Q: The target is an Immunity protein 30 domain-containing protein from Rhodanobacteraceae.

Target sequence: MGESGDLVNSWDRVKVVEKVTAAADELGASNPQQQRQLIFGCVNAPEREVYFGLMSFFYDSSLQENHYERQKLAATILLSVAPSSPLSLDASVYASAQHWNLSVSELPSYWCKIFGREEVVAFLSELIDSCSEAKLKQSVETMLFWAQRHE

Starting minibinder: SKEKERELKKIIKKMRKIIPGYPDKAKKILDKFDKGEADNDQLLDVIQENLKGKDLHEFFLYLHEYMDVLHA

A: All structures and binding effects discussed here are computed by a model, not measured.

Q: The first mutant is Leu61Glu. In the binder's fourth helix, Leu61 lies against the target's Phe145, Trp146 and Arg149. What does glutamate do there?

A: Predicted affinity falls sharply, and the starting design remains the parent. The mutant has no reliable modelled pose, but a likely cause is the cost of pulling a charged group out of water and setting it against aromatic rings, even with an arginine nearby.

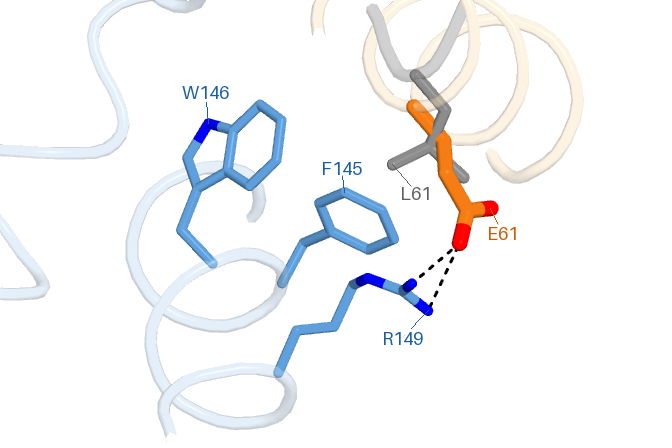
Leu61Glu, with the old side chain in gray, the new one in orange and the target's Phe145, Trp146 and Arg149 in blue. Here and below, any dashes link polar atoms that lie close in one sampled model; the description keeps to bonds found in a majority of the models.

Q: Near the end of that helix, His71 touches the target's Ser30. How does His71Gln fare?

A: It ranks far lower and is dropped. Its placement on the target is uncertain. A flat ring may matter here, though the modest contact with Ser30 hardly explains so large an effect.

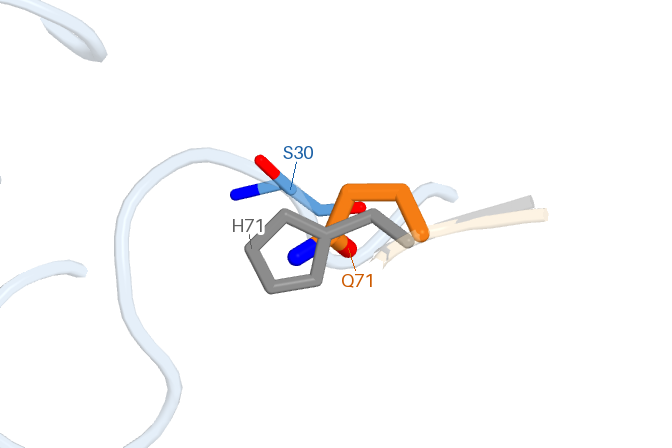
His71Gln overlaid on the parent's pose, beside the target's Ser30.

Q: What about Asp45His/His57Trp? The binder's Asp45, in helix 3, grazes the target's His67. His57, in helix 4, hydrogen-bonds to the target's Thr142 and rests against it and Phe145.

A: The pair is predicted to weaken binding, so the parent stays. No dependable pose emerges. Tryptophan may be too bulky, or histidine may suit position 45 poorly, but the effects cannot be separated.

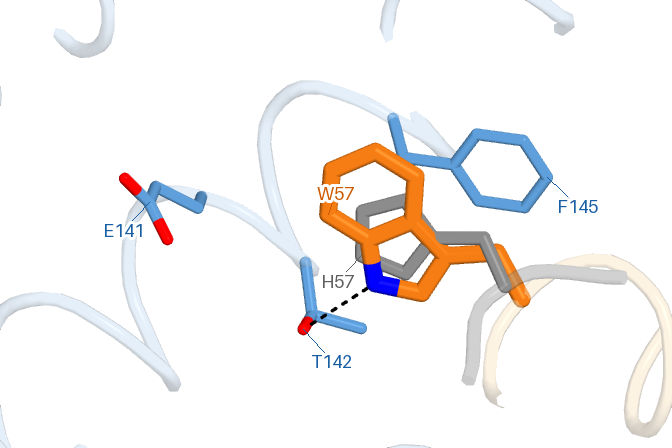
The His57Trp edit, with the target's Glu141, Thr142 and Phe145.

Q: Asp41, in binder helix 3, hydrogen-bonds to the target's backbone at Asn66, His67 and Tyr68, and leans on Asn66 and His67. What happens with Asp41Thr?

A: Predicted affinity rises greatly, and this mutant becomes the parent. Threonine keeps the packing and the hydrogen bonds to the backbone of His67 and Tyr68. Since it gains no new partner, the benefit probably comes from meeting that backbone with a neutral polar group, which is cheaper to bury than a charge.

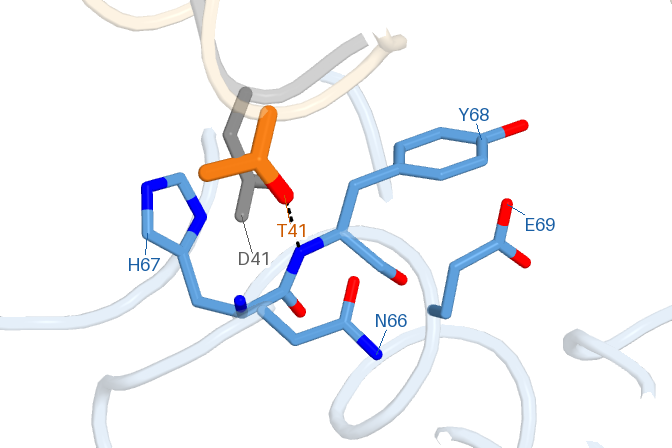
Asp41Thr beside the target's Asn66, His67, Tyr68 and Glu69.

Q: Leu63, in binder helix 4, only just reaches the target's Ser103. And Leu63Phe?

A: It is predicted to be advantageous and is carried forward. The phenylalanine meets the target's Tyr68, and this added aromatic packing plausibly accounts for the gain. Elsewhere, the binder's Asn40 picks up a hydrogen bond to the target's Glu69, while Thr41 loses touch with the target's Asn66.

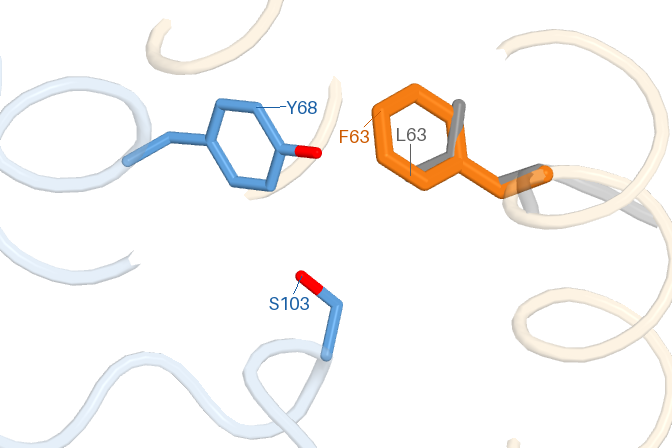
Leu63Phe with the target's Tyr68 and Ser103.

Q: Back to the binder's His71, which rests on the target's Ser30. How does His71Tyr compare?

A: It ranks about level with the parent and is not adopted. Tyrosine touches Ser30 as histidine does. Set beside the glutamine result, this suggests that an aromatic ring counts for more here than histidine's particular polar atoms.

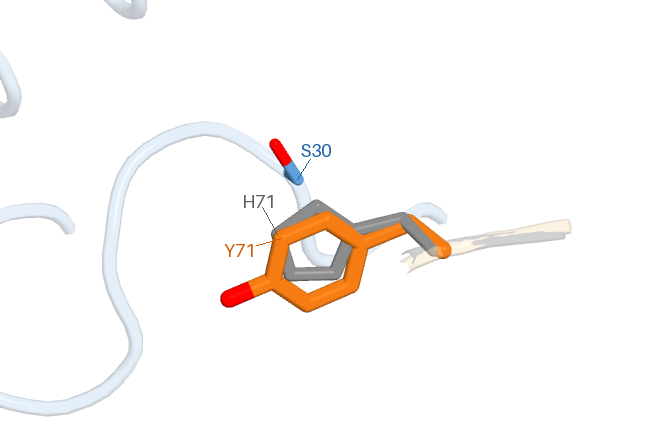
His71Tyr next to the target's Ser30.

Q: His57Phe changes the binder residue that hydrogen-bonds to the target's Thr142 and lies against it and Phe145. What is the result?

A: The edit is predicted to be tolerated, with no real gain, so histidine stays. Phenylalanine covers the same residues without the hydrogen bond. Apparently that bond is dispensable when a ring of similar size supplies the packing.

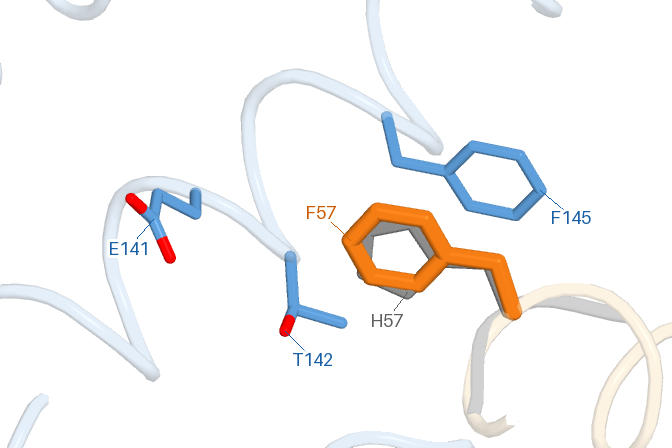
His57Phe with the target's Glu141, Thr142 and Phe145.

Q: In the current parent, Thr41 touches the target's His67 and hydrogen-bonds to the backbone of Tyr68. What does Thr41Gln do?

A: Predicted affinity hardly moves, and threonine is retained. Glutamine contacts the target's Asn66, His67 and Tyr68 and bonds to the backbone of His67 and Tyr68. Either neutral polar side chain seems to serve, and the wider contact brings no evident advantage.

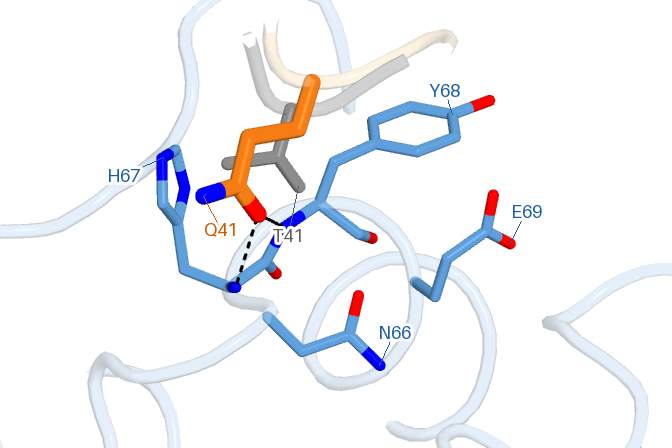
Thr41Gln beside the target's Asn66, His67, Tyr68 and Glu69.

Q: And Thr41Trp, replacing that same threonine next to the target's His67 and Tyr68?

A: That is expected to hurt badly, and it is set aside. The binder can no longer be placed with confidence. A large, rigid indole probably cannot fit so close to the target's backbone, where threonine is compact enough and glutamine can bend.

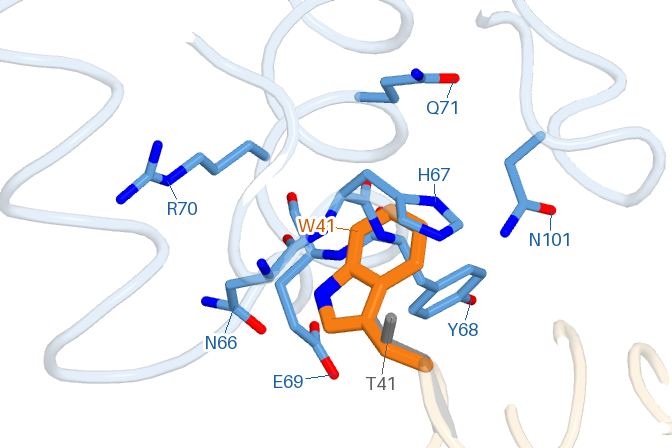
Thr41Trp overlaid on the parent's pose, with the target's Asn66 through Gln71 and Asn101.

Q: His64, in binder helix 4, hydrogen-bonds to the backbone of the target's Ser103 and sits against Trp146. How does His64Phe rank?

A: Far lower than the parent, which keeps its histidine. Phenylalanine still touches Ser103 and Trp146 but cannot form the hydrogen bond, likely leaving a backbone group covered and without a partner. The swap tolerated at binder position 57 thus appears to remove something important at 64.

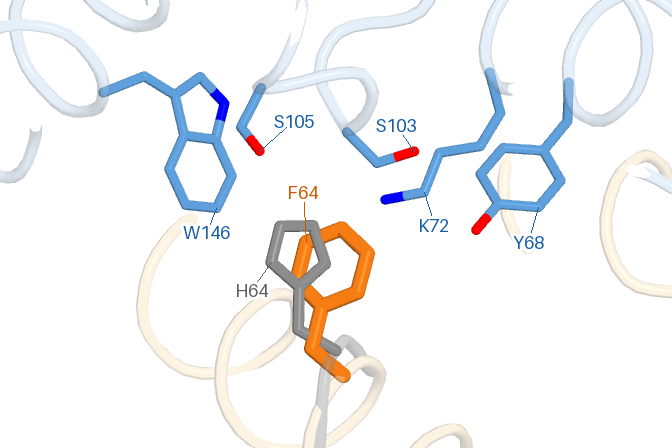
His64Phe among the target's Tyr68, Lys72, Ser103, Ser105 and Trp146.

Q: Next is Gln48Ile, in binder helix 3. The glutamine lies against the target's Leu102 and hydrogen-bonds to that residue's backbone, while its own backbone bonds to the target's Gln138. What follows?

A: The edit is predicted to be severely damaging and is not kept. There is no trustworthy pose to inspect. Isoleucine is shorter, branched and nonpolar, so losing the bond to the Leu102 backbone is a reasonable explanation.

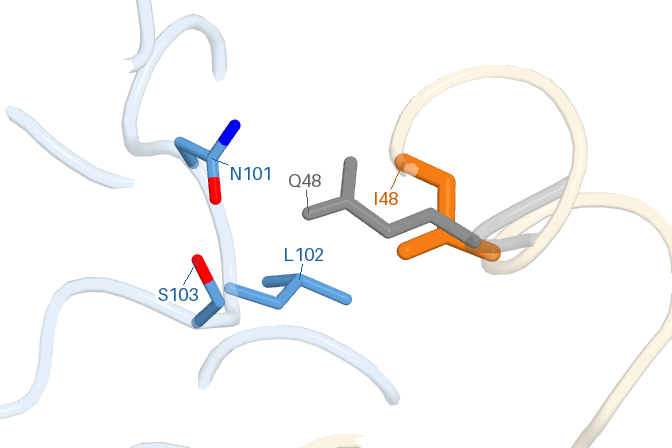
Gln48Ile overlaid on the parent's pose, near the target's Asn101, Leu102 and Ser103.

Q: Leu56, in binder helix 4, now only brushes the target's Leu102 and Gln138. What about Leu56Tyr?

A: Predicted affinity falls, so leucine stays. Tyrosine packs against the target's Gln138 and Thr142 and hydrogen-bonds to Thr142. These added contacts do not explain the loss, though fitting the larger ring may carry a cost.

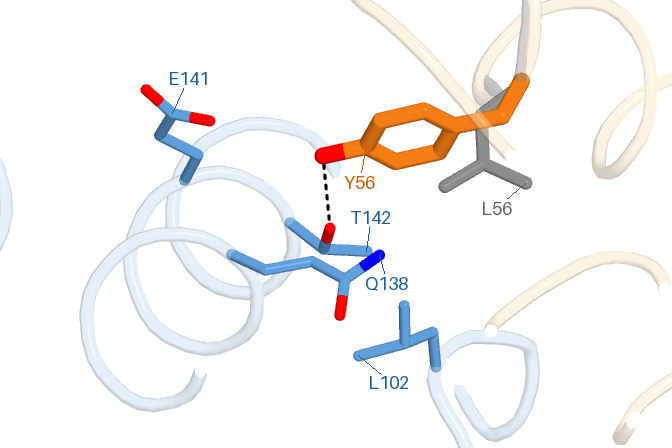
Leu56Tyr with the target's Leu102, Gln138, Glu141 and Thr142.

Q: Asp39Thr/Gly53Ile alters a binder loop residue and a glycine in helix 4. Neither has a consistent contact with the target. How does it do?

A: Together the edits are predicted to strengthen binding, and both pass into the parent. Ile53 reaches the target's Gln138 and Glu141, while Thr39 still has no lasting contact. The new packing may help, as may replacing a flexible glycine within a helix, but neither edit appears alone, so neither can take the credit.

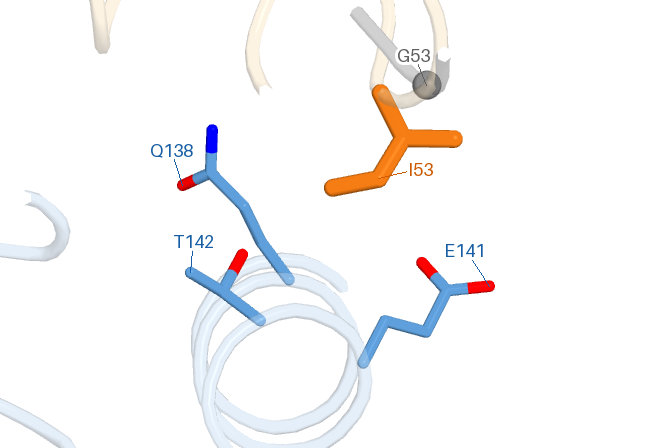
The Gly53Ile edit, with the target's Gln138, Glu141 and Thr142.

Q: In this parent, Asp45 hydrogen-bonds to the target's His67, and Gln48 still engages the target's Leu102 and Gln138. What comes of Asp45Asn/Gln48Tyr?

A: The mutant ranks lower and is left behind. The hydrogen bonds at both positions persist, and Tyr48 adds packing and a hydrogen bond with the target's Asn101. However, the binder's Ile53 loses contact with Gln138. The bulky tyrosine might disturb that neighboring fit, or the charge at 45 might matter; the pair leaves this open.

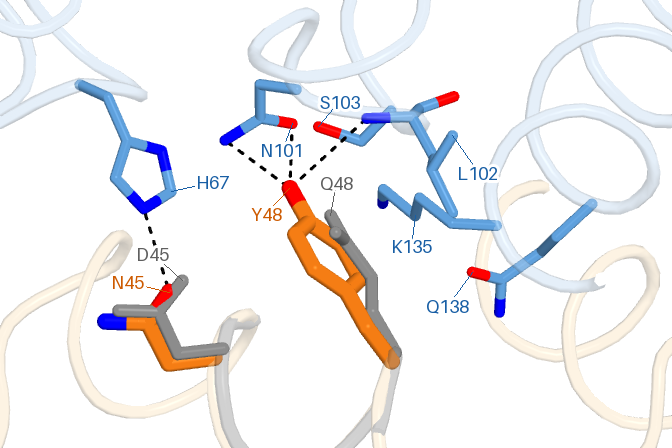
Asp45Asn/Gln48Tyr with the target's His67, Asn101, Leu102, Ser103, Lys135 and Gln138.

Q: Asp24 lies in binder helix 2 and makes no regular contact with the target. What is the effect of Asp24Pro?

A: Predicted binding is essentially unchanged, and the parent stands. Proline does not engage the target either. It often disrupts helices, but any local effect here seems not to reach the interface.

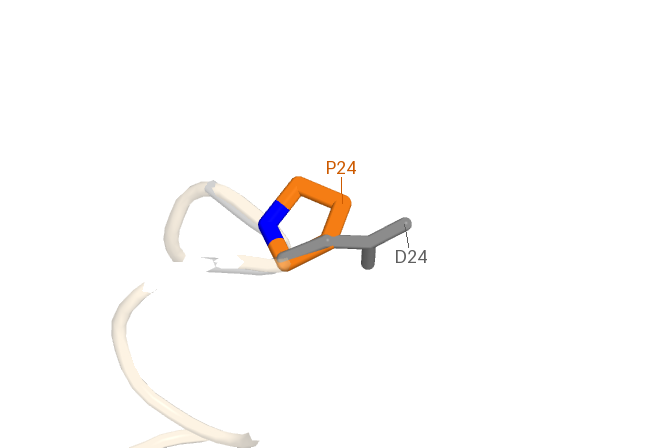
Asp24Pro, with no target residue near enough to be drawn.

Q: Phe60, in binder helix 4, sits among the target's Leu102, Ser103, Thr142 and Trp146. How does Phe60Leu fare?

A: It is predicted to be tolerated, ranking about the same, and is not taken up. Leucine loses Thr142 but holds the other contacts. Meanwhile the binder's Leu56 settles against the target's Gln138, and Phe63 against the target's Ser103, so neighbors may compensate for the smaller hydrophobic side chain.

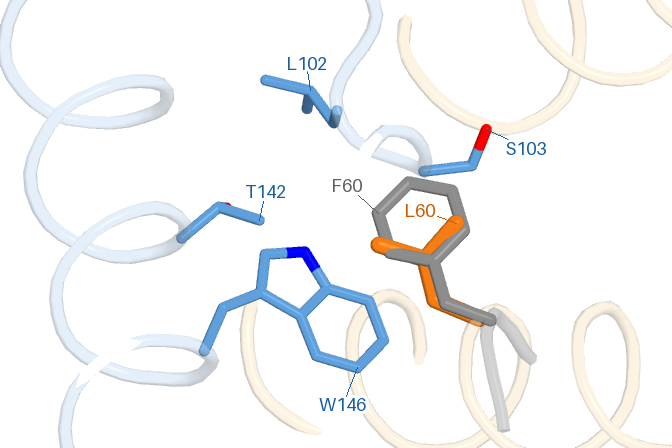
Phe60Leu among the target's Leu102, Ser103, Thr142 and Trp146.

Q: Leu44, in binder helix 3, nestles against the target's Tyr68 and Ser103. What happens with Leu44Arg?

A: Predicted affinity falls steeply, and leucine is retained. Arginine touches Ser103 and hydrogen-bonds to it, but gives up Tyr68. The new bond probably cannot repay the lost hydrophobic packing and the cost of bringing a charge into the interface.

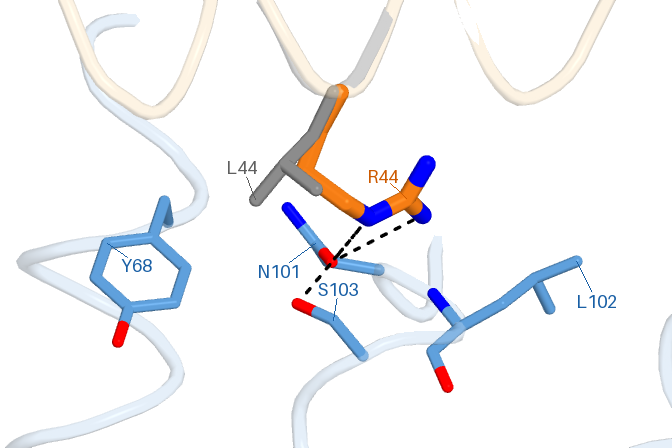
Leu44Arg with the target's Tyr68, Asn101, Leu102 and Ser103.

Q: Asn40, in the same binder helix, rests on the target's Tyr68 and hydrogen-bonds to Glu69. And Asn40Ser?

A: It ranks alongside the parent and does not replace it. Serine keeps the Tyr68 contact without the bond to Glu69, and the binder's Met67 comes to lie against Tyr68. That bond seems either to contribute little or to be offset by the added packing.

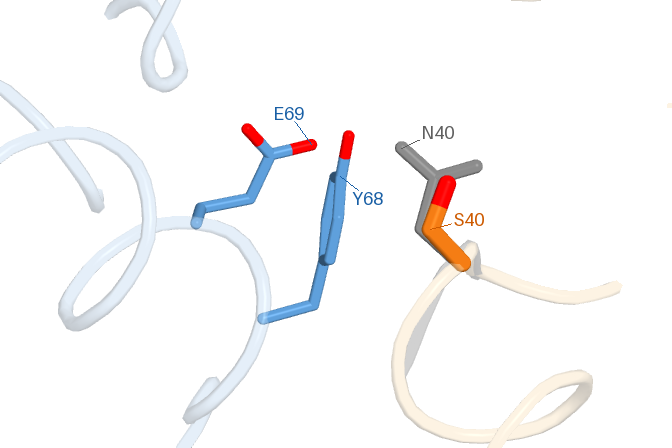
Asn40Ser beside the target's Tyr68 and Glu69.

Q: Which design is the best overall?

A: The one carrying Asp39Thr/Asp41Thr/Gly53Ile/Leu63Phe. It ranks far higher than the starting design, and its interface is predicted with confidence.

Its sequence: SKEKERELKKIIKKMRKIIPGYPDKAKKILDKFDKGEATNTQLLDVIQENLKIKDLHEFFLYFHEYMDVLHA

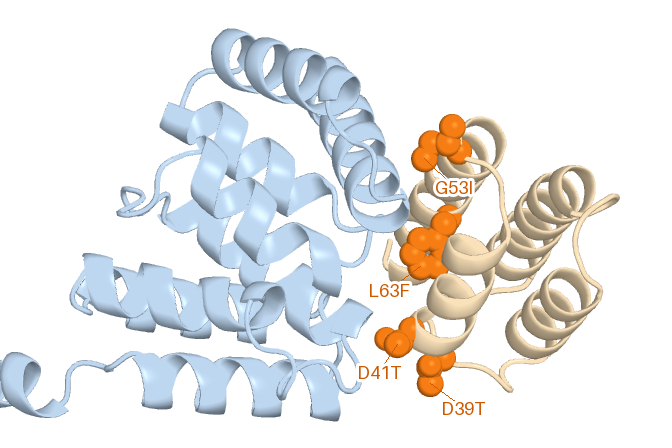
The whole final complex, with the target in pale blue, the binder in pale orange and the side chains that differ from the start as orange spheres.

Q: What does this target want from a binder?

A: The predictions favor hydrophobic packing from binder helices 3 and 4, with neutral polar groups where side chains meet the target's backbone. For packing, they favor Leu44 and Phe63 against the target's Tyr68, Leu61 against its Phe145 and Trp146, and phenylalanine or leucine at 60 against its Leu102 and Trp146. Ile53, beside the target's Gln138 and Glu141, is favored in combination with the binder's Thr39.

For backbone hydrogen bonds, they favor threonine or glutamine at binder position 41, facing the target's His67 and Tyr68, along with Gln48 facing its Leu102 and His64 facing its Ser103. The bonds from binder positions 40 and 57 to target side chains look more negotiable: 40 accepts asparagine or serine, and 57 histidine or phenylalanine. Position 71 appears to prefer a ring, either histidine or tyrosine.

In the binder, the predictions argue against aspartate or tryptophan at 41, charged replacements such as Arg44 and Glu61, nonpolar replacements such as Ile48 and Phe64, tyrosine at 56 and glutamine at 71. Extra contacts alone do not reliably raise predicted affinity; the side chain's size and polarity seem to matter more.